An arginine juts from a helix of the target, a DUF6306 domain-containing protein from an unclassified Sphingomonas. It lies in a largely helical site where other arginines mingle with small alanines and serines. The binder is an 87-residue minibinder. All structures and outcomes here are computed by structure prediction, not measured.

Target sequence: MSARDDLLASLNELLEAERAGARVALDALKDAVSTKAEHLLRDVRADESRWCAMLSHHIARLGGQPSRQTGAFHGKAMAIADPIARLAFLNRGQAWVVRRLEALMPGVADDDALRGDLQAMWDSHRVNIGRTEDFLTTLKQPADQSK

Starting binder: MTKRDKFILVLGKELTKEQGKDNYDYEIAKKIKDALEDEDNLDFLEFVYALAIEKKSKKLYKIADLLNKLLMGEIDYEEVIEFIKKN

In silico complex, binder last:
Amino acid sequence: MSARDDLLASLNELLEAERAGARVALDALKDAVSTKAEHLLRDVRADESRWCAMLSHHIARLGGQPSRQTGAFHGKAMAIADPIARLAFLNRGQAWVVRRLEALMPGVADDDALRGDLQAMWDSHRVNIGRTEDFLTTLKQPADQSK
Amino acid sequence: MTKRDKFILVLGKELTKEQGKDNYDYEIAKKIKDALEDEDNLDFLEFVYALAIEKKSKKLYKIADLLNKLLMGEIDYEEVIEFIKKN
Repeated sequence: MSARDDLLASLNELLEAERAGARVALDALKDAVSTKAEHLLRDVRADESRWCAMLSHHIARLGGQPSRQTGAFHGKAMAIADPIARLAFLNRGQAWVVRRLEALMPGVADDDALRGDLQAMWDSHRVNIGRTEDFLTTLKQPADQSK
Repeated sequence: MTKRDKFILVLGKELTKEQGKDNYDYEIAKKIKDALEDEDNLDFLEFVYALAIEKKSKKLYKIADLLNKLLMGEIDYEEVIEFIKKN
């Protein structure tokens, strides 16, 4: 398989994962545990929708066919009934995307536009992972009682 | 005219213009109506973001962000309408 075909396969794998993450974030709103969880899920949904459009653009530009499929992650996440456990699972999915981006980045050094967009995607996922970790930590450490 | 009908018209005109068409694109209006009625409206959001990226339009990118909030019930039609008209 050519280097271009490997890149296109990797971009499509990311696209399907992002589409799955966006759908999990959307579906999880129906049983979000708080207004803070709702805001976090809405931000993740918006971000992952942006990255789906970005990935589709570059896949097409490079002569590939952007996937219309939702990755298997969606079904796995939505099988988790507990919304807090599901959110943690979503966050592990975002961490997987970060690792895939890190693996992909060396191979795109000569494509400035794609490299820049993948870097922005990486940055965005790191921010969202941290926000989710902070939120989940607050649920394990109840706030001090005020007098 | 209802706030919903006004929103569809205003957004439809904006998206028609961004596609470079002189006459109102009723296929765009249908896409907007379907997104408002469809609980899974991610395809429409992806379409608007993709158009914004293709056209390098910061305005349209912000419209897509507002649409995401609108479709989740966070803001109302008037916020999106006012942004489109002001910018």

That arginine is the target's Arg45, and the binder approaches the site mainly with its third and fourth helices. Mutations are always in the binder. Each variant is built on, and compared with, the current lead, which at first is the starting design.

Leu42Phe alters a third-helix leucine that rests against the target's Ala22, Arg23, Leu26 and Arg45. Is this variant predicted to bind more strongly or more weakly than the current lead?

Result: More weakly. No reliable bound arrangement emerges. The space among these target residues may suit leucine's shape better than a broad, rigid ring.

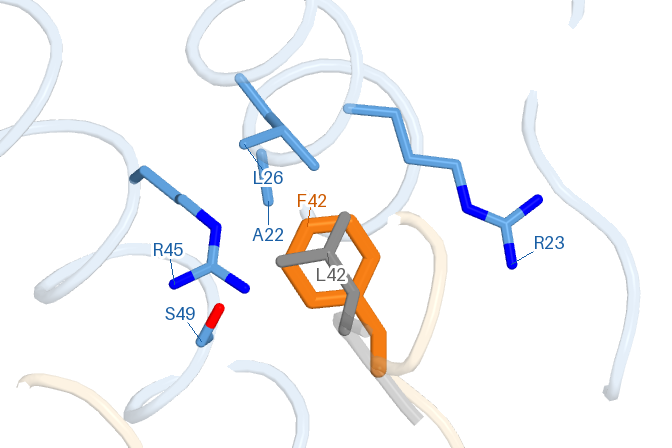
Leu42Phe beside the target's Ala22, Arg23, Leu26 and Arg45, with the old side chain gray, the new one orange and target residues blue. Only one of the repeated predictions is pictured each time, with dashes for its possible hydrogen bonds; some don't hold up in repeat predictions, and the text doesn't count them.

The binder's Leu45, on the same helix, only grazes the target's Arg45. What is the expected binding outcome of Leu45Lys?

Result: Probably diminished binding. The model cannot place the binder with confidence. A positive charge near an arginine could be unfavorable, as could the loss of leucine's nonpolar bulk.

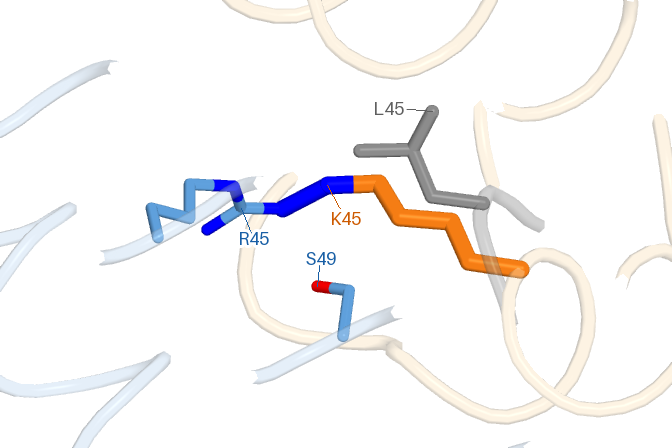
Leu45Lys with the target's Arg45 and Ser49.

Leu45Ser puts a small, uncharged side chain at that same point of light contact with the target's Arg45. Is it predicted to damage the interface?

Result: Yes, binding likely suffers, and the complex is again uncertain. Charge alone cannot account for both replacements, so leucine may help support the binder's own structure here.

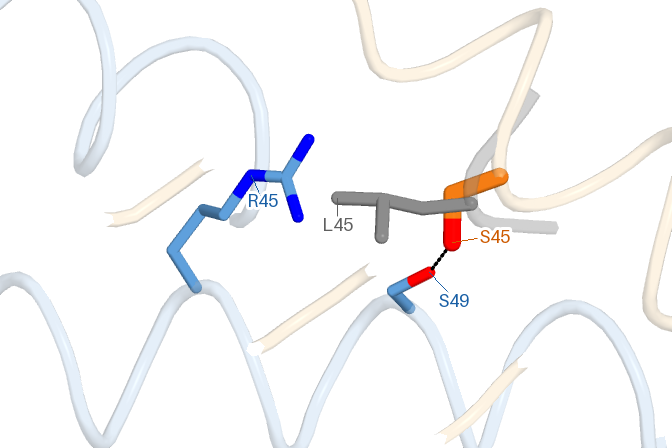
Leu45Ser with the target's Arg45 and Ser49.

Glu46Ile, Tyr61Lys and Glu74Asp come together. Glu46 forms a salt bridge with the target's Arg19, hydrogen-bonds to its Ser56 and lies against its Cys52 and Ala53. Tyr61 leans on the target's Arg50, and Glu74, in a loop, on its Arg42. Is predicted binding preserved, improved or reduced?

Result: Greatly improved, and this becomes the current lead. Ile46 gives up the polar bonds but still covers the target's Cys52 and Ala53, a patch that plausibly prefers a nonpolar partner. Asp74 adds a salt bridge to the target's Arg42, while Lys61 sits near the like charge of its Arg50. The binder's Asp40 also settles against the target's Arg23. This comparison cannot credit any one mutation.

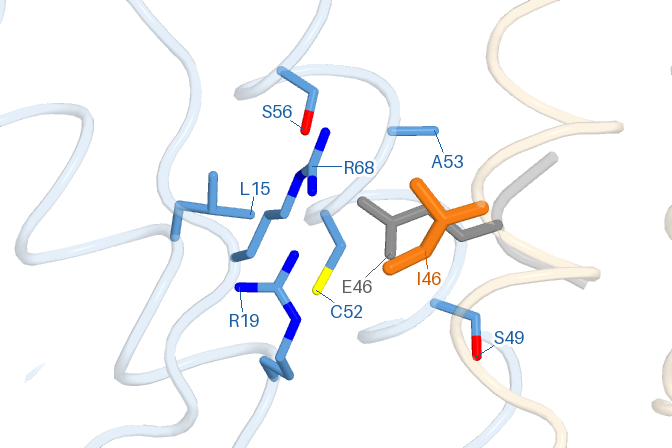
Glu46Ile with the target's Arg19, Cys52, Ala53 and Ser56.

The binder's Leu42 now touches the target's Arg19, Ala22, Arg23, Arg45 and Ser49. Should Leu42Met be a stronger or weaker binder in the model?

Result: Much weaker, with no dependable placement on the target. Methionine, like phenylalanine, is hydrophobic, so leucine's compact, branched shape seems to matter as well.

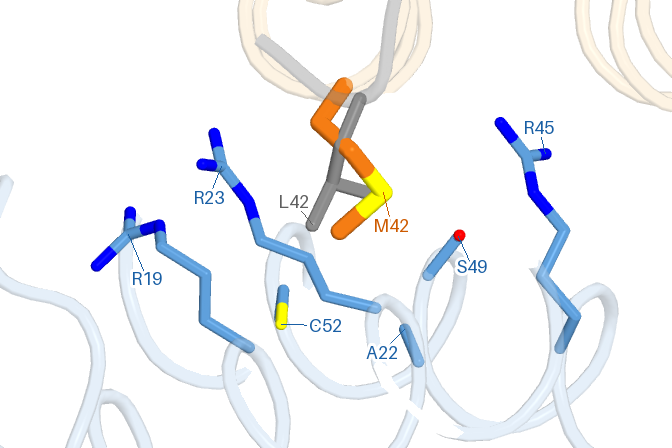
Leu42Met with the target's Arg19, Ala22, Arg23, Arg45 and Ser49.

Asn41 hydrogen-bonds to the target's Arg45, Ile46 covers its Cys52 and Ala53, and Asn68 touches its Ala46. What binding outcome is expected from Asn41His, Ile46Lys and Asn68Asp together?

Result: Probably sharply diminished binding. No convincing complex forms. Lysine on a nonpolar patch near arginines is a plausible cause, but the three effects cannot be separated.

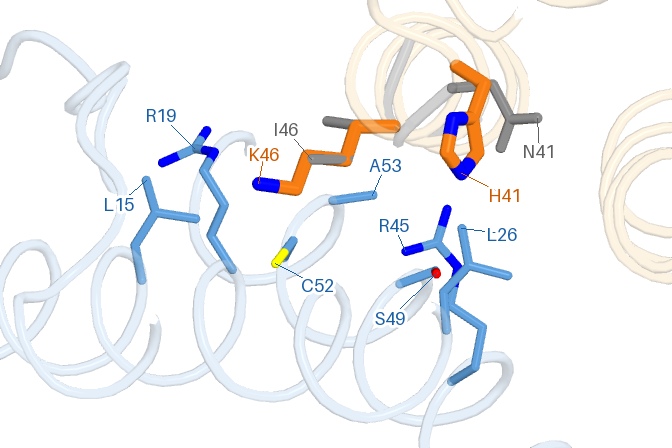
Ile46Lys and Asn41His, laid onto the earlier design's pose, with the target's Arg19, Arg45, Cys52 and Ala53.

Asp74 lies against the target's Arg42 and forms a salt bridge with it. Does Asp74Glu, which restores the starting residue, harm the modelled interface?

Result: No, it likely benefits binding, and the variant becomes the current lead. Glu74 keeps the packing but shows no salt bridge in this model, so the contacts do not explain the gain. The earlier large improvement presumably came from Glu46Ile, Tyr61Lys or both.

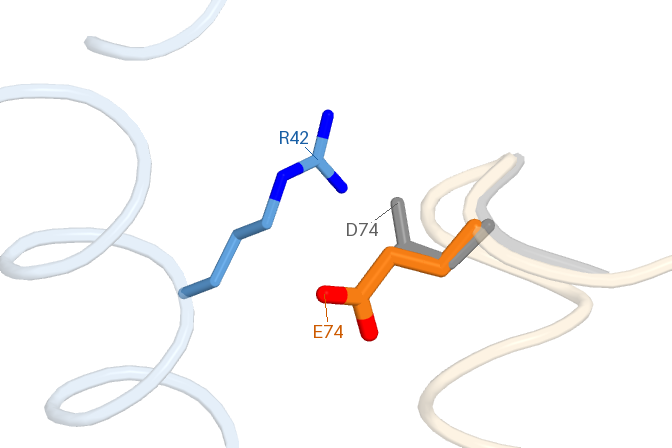
Asp74Glu with the target's Arg42.

In the current lead, the binder's Asn41 makes only slight contact with the target's Arg45. Is binding predicted to be preserved, improved or reduced after Asn41Glu?

Result: Improved, and the mutation is carried forward. Glu41 forms a salt bridge with that arginine, probably helped by its longer reach as well as its charge. The binder's Asn68 gains hydrogen bonds to the target's Arg45 and Ser49, and Met72 reaches the target's Leu26, while Asp40 lets go of the target's Arg23 and Leu26.

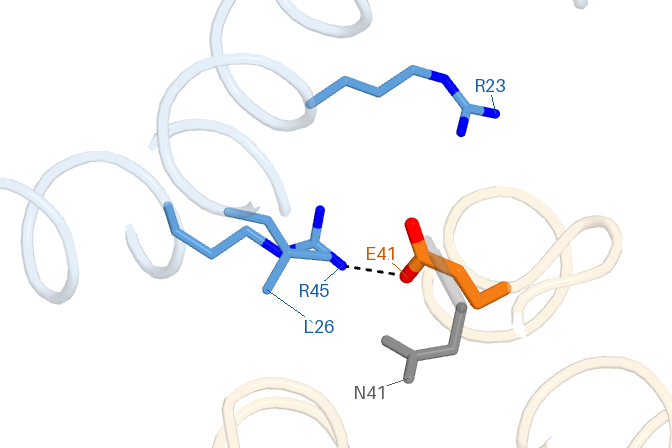
Asn41Glu with the target's Arg23, Leu26 and Arg45.

Ile53Lys, Asn68Gln and Met72Asp are combined. Ile53 rests on the target's Ala53 and His57, and Asn68 hydrogen-bonds to its Arg45 and Ser49. Met72 spans the target's Leu26, Leu29, Arg42 and Arg45, with a backbone hydrogen bond to Arg42. Is the predicted binding stronger or weaker?

Result: Far weaker. Lys53 retains only the target's His57. Gln68 keeps the bond to the target's Ser49 but trades Arg45 for packing and a backbone bond at Ala46. Asp72 gains a salt bridge with the target's Arg42 but leaves both leucines. Lost nonpolar contact may outweigh the new charge pair, though no mutation is isolated.

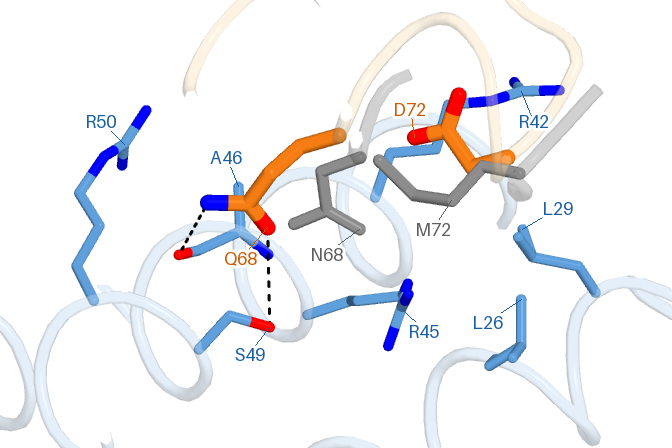
Met72Asp and Asn68Gln with the target's Leu26, Leu29, Arg42, Arg45, Ala46 and Ser49.

The binder's Glu41 is paired with the target's Arg45 in a salt bridge. What is Glu41Leu expected to do to binding?

Result: Probably diminish it severely. Leu41 finds no lasting contact with the target. Together with the gain from Asn41Glu, this suggests that the position contributes through its negative charge.

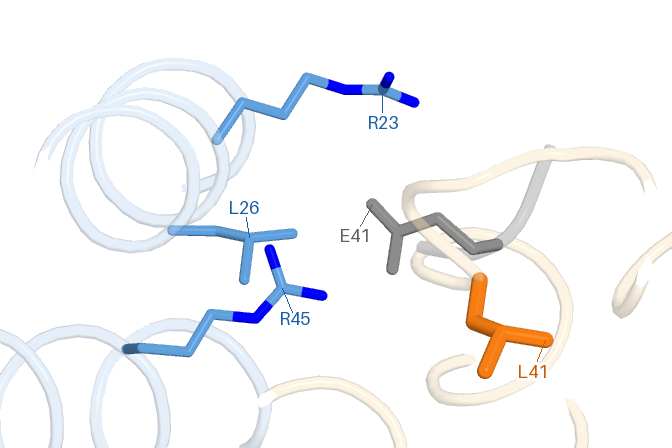
Glu41Leu with the target's Arg23, Leu26 and Arg45.

Tyr49, on the binder's third helix, lies across the target's Arg50 and Ala53. Would Tyr49Leu be predicted to damage the interface?

Result: Yes, binding likely suffers badly. Leu49 touches the target's Ser49 instead. The binder's Asp43 gains a salt bridge with the target's Arg23 and its Ala50 meets the target's Ala53, but the Glu41 salt bridge disappears and Leu42 leaves the target's Arg19. An aromatic ring offers a flat face for arginine to lie against, and losing it appears to shift the wider interface.

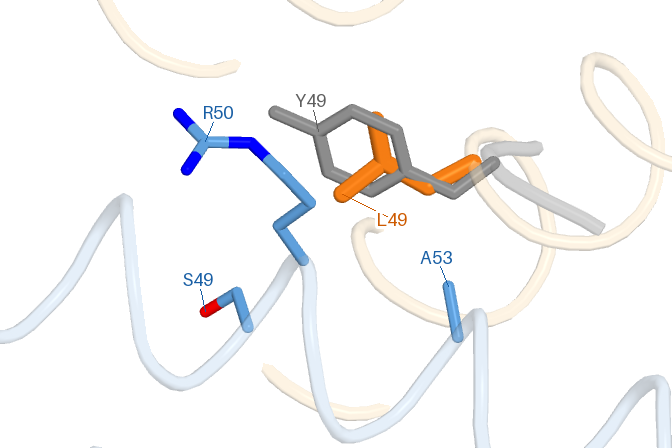
Tyr49Leu with the target's Ser49, Arg50 and Ala53.

The binder's Asp43 forms a salt bridge with the target's Arg19. Does Asp43Lys preserve, improve or reduce predicted binding?

Result: It greatly reduces it, leaving the binder's position unresolved. Reversing the charge likely turns attraction into repulsion in this arginine-rich area.

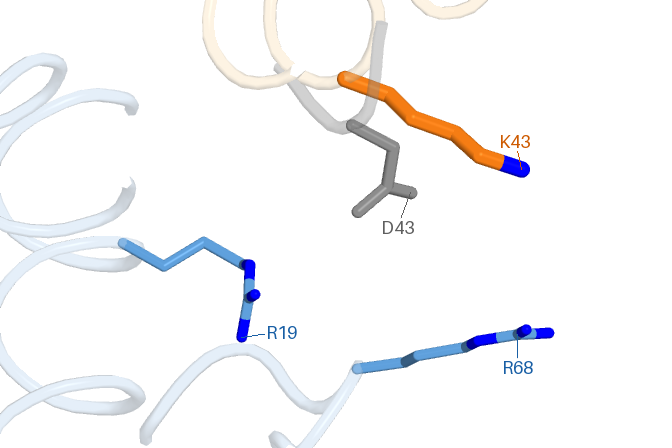
Asp43Lys with the target's Arg19 and Arg68.

Glu41Gln, Asp43Leu and Asn68Leu change three polar residues. Glu41 and Asp43 pair with the target's Arg45 and Arg19, respectively, and Asn68 hydrogen-bonds to its Arg45 and Ser49. Is this variant a stronger or weaker binder by prediction?

Result: Much weaker. No trustworthy complex is found. None of the replacements can form a salt bridge, and a leucine side chain cannot hydrogen-bond, so the lost polar links may jointly explain the decline.

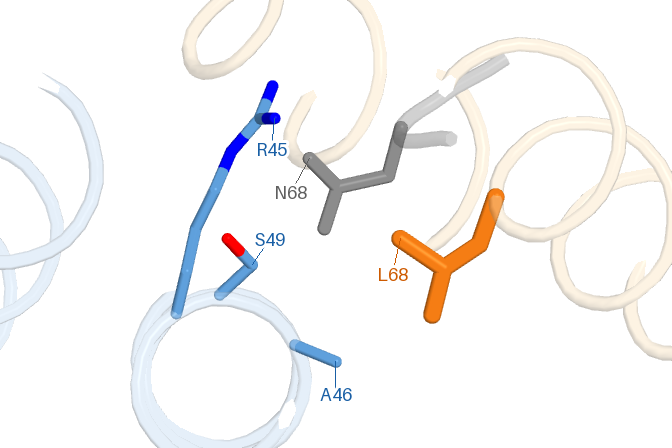
Asn68Leu with the target's Arg45, Ala46 and Ser49.

Asp43 pairs with the target's Arg19, Tyr49 covers its Arg50 and Ala53, and Ile53 meets its Ala53 and His57. What is the expected effect on binding of Asp43Ser, Tyr49Gly and Ile53Ser together?

Result: Probably a steep decline. Ser43 hydrogen-bonds to the target's Arg19, Gly49 hardly reaches its Ala53, and Ser53 keeps only its His57. The binder's Ile46 also loses the target's Ala53, although Asp40 finds a salt bridge with the target's Arg68. The smaller residues likely leave too little packing, and glycine may loosen the helix, but their shares are unknown.

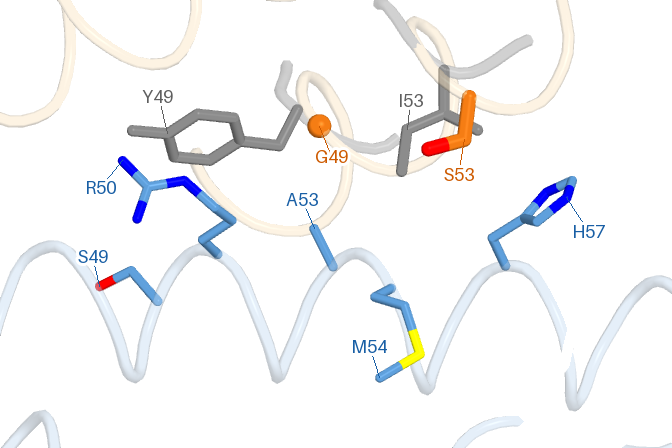
Ile53Ser and Tyr49Gly with the target's Arg50, Ala53 and His57.

Glu41 pairs with the target's Arg45, and Leu42 sits against its Arg19, Ala22 and Arg23. Glu74 both touches and now forms a salt bridge with the target's Arg42. Are Glu41Gln, Leu42Ser and Glu74Ala together expected to hurt the interface?

Result: Yes, binding likely suffers heavily, and no bound arrangement is credible. Removing acidic partners and a shape-sensitive leucine at once could each contribute.

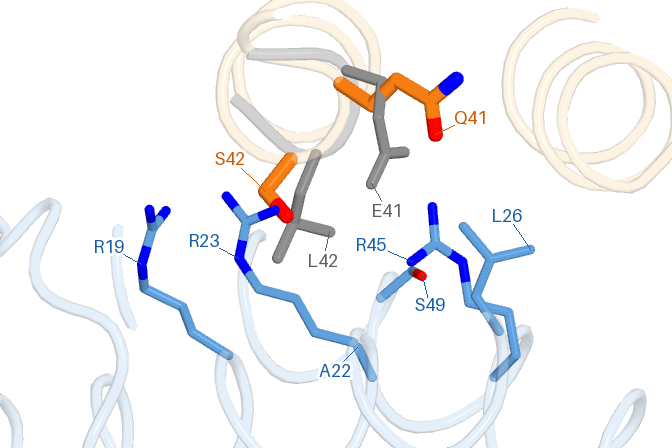
Leu42Ser and Glu41Gln, laid onto the earlier design's pose, with the target's Arg19, Ala22, Arg23 and Arg45.

Glu41Ala, Ile46Leu and Met72Gln arrive as a set. Glu41 pairs with the target's Arg45, Ile46 covers its Cys52 and Ala53, and Met72 lies along its Leu26, Leu29, Arg42 and Arg45. Is modelled binding preserved, improved or reduced?

Result: Strongly reduced, with no settled position for the binder. Losing the Glu41 charge could be enough, judging from Glu41Leu, so this says little about the other two mutations individually.

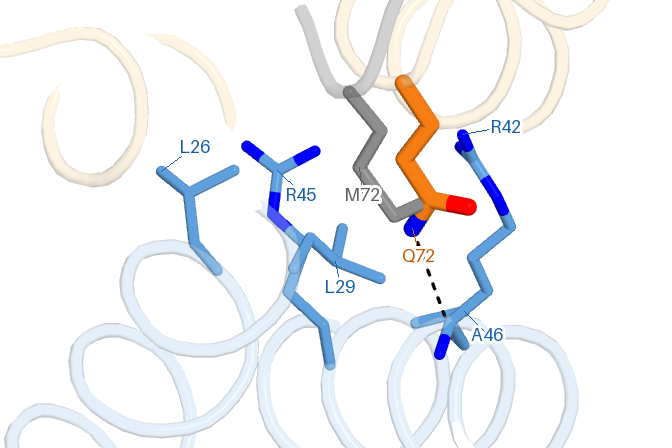
Met72Gln with the target's Leu26, Leu29, Arg42 and Arg45.

Ile46Ser alone places a small polar residue where isoleucine covers the target's Cys52 and Ala53. Does the model make this a stronger or weaker binder?

Result: Far weaker. Ser46 keeps the target's Ala53 but loses its Cys52. Some contacts appear around the target's Ala46 and Ser49, while the binder's Ile53 leaves the target's Ala53 and Asp65 loses its salt bridge with the target's Arg50. Serine probably offers too little nonpolar surface to seat the helix in the same way.

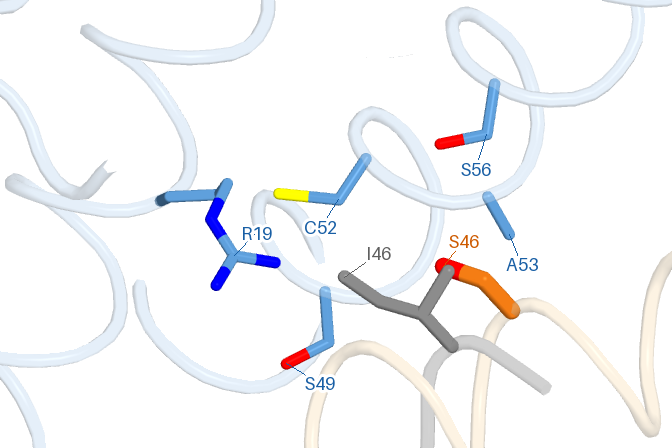
Ile46Ser with the target's Ser49, Cys52 and Ala53.

Ile46Val shortens the side chain resting on the target's Cys52 and Ala53 by one carbon. What binding outcome is expected?

Result: Probably about unchanged binding, and the current lead keeps isoleucine. Val46 touches both target residues, suggesting that a nonpolar side chain branched close to the backbone is sufficient.

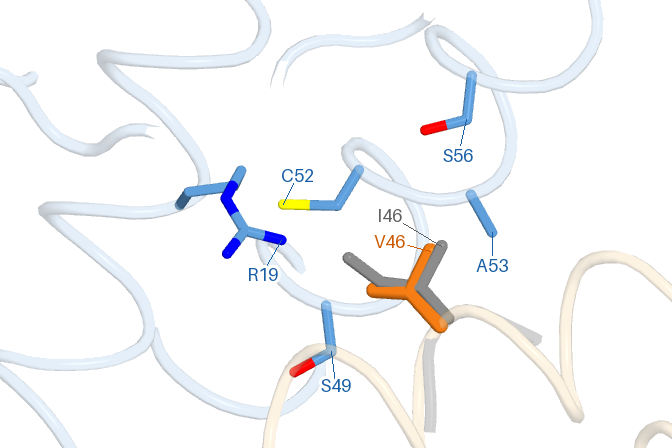
Ile46Val with the target's Ser49, Cys52 and Ala53.

The best design overall carries Asn41Glu, Glu46Ile and Tyr61Lys, with Glu74 as in the starting sequence. Its modelled interface is confident, and it is predicted to bind far better than the starting design.

Final binder: MTKRDKFILVLGKELTKEQGKDNYDYEIAKKIKDALEDEDELDFLIFVYALAIEKKSKKLKKIADLLNKLLMGEIDYEEVIEFIKKN

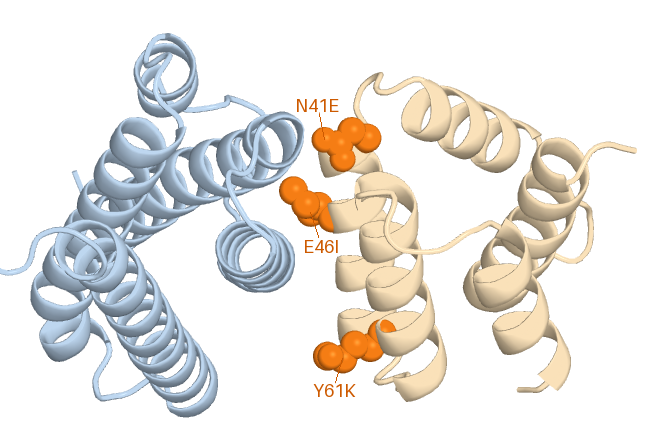
The whole final complex, with the target pale blue, the binder pale orange and side chains that differ from the start as orange spheres.

For this target, the predictions favor acidic side chains facing the arginines, with closely fitted nonpolar ones between them. The best-supported charges are the binder's Glu41 opposite the target's Arg45 and Asp43 opposite its Arg19. At binder position 74, glutamate is preferred to aspartate beside the target's Arg42. The binder's Asp65 pairs with the target's Arg50 but is not tested.

For packing, the predictions favor leucine at binder position 42, against the target's Arg19, Ala22 and Arg23, and leucine at 45, against its Ser49. Binder position 46 takes isoleucine or valine over the target's Cys52 and Ala53, and 49 favors tyrosine across its Arg50 and Ala53. The binder's Ile53, Asn68 and Met72 also carry contacts, but they change only in combinations, so their individual importance is uncertain. Lys61 is likewise never isolated, and its nearness to a like charge is no pattern to copy.

The predictions argue against removing the acid at binder position 41, putting lysine at 43 or 45, shrinking 45 or 46 to serine, and replacing Leu42 or Tyr49 on the assumption that any hydrophobic side chain will do.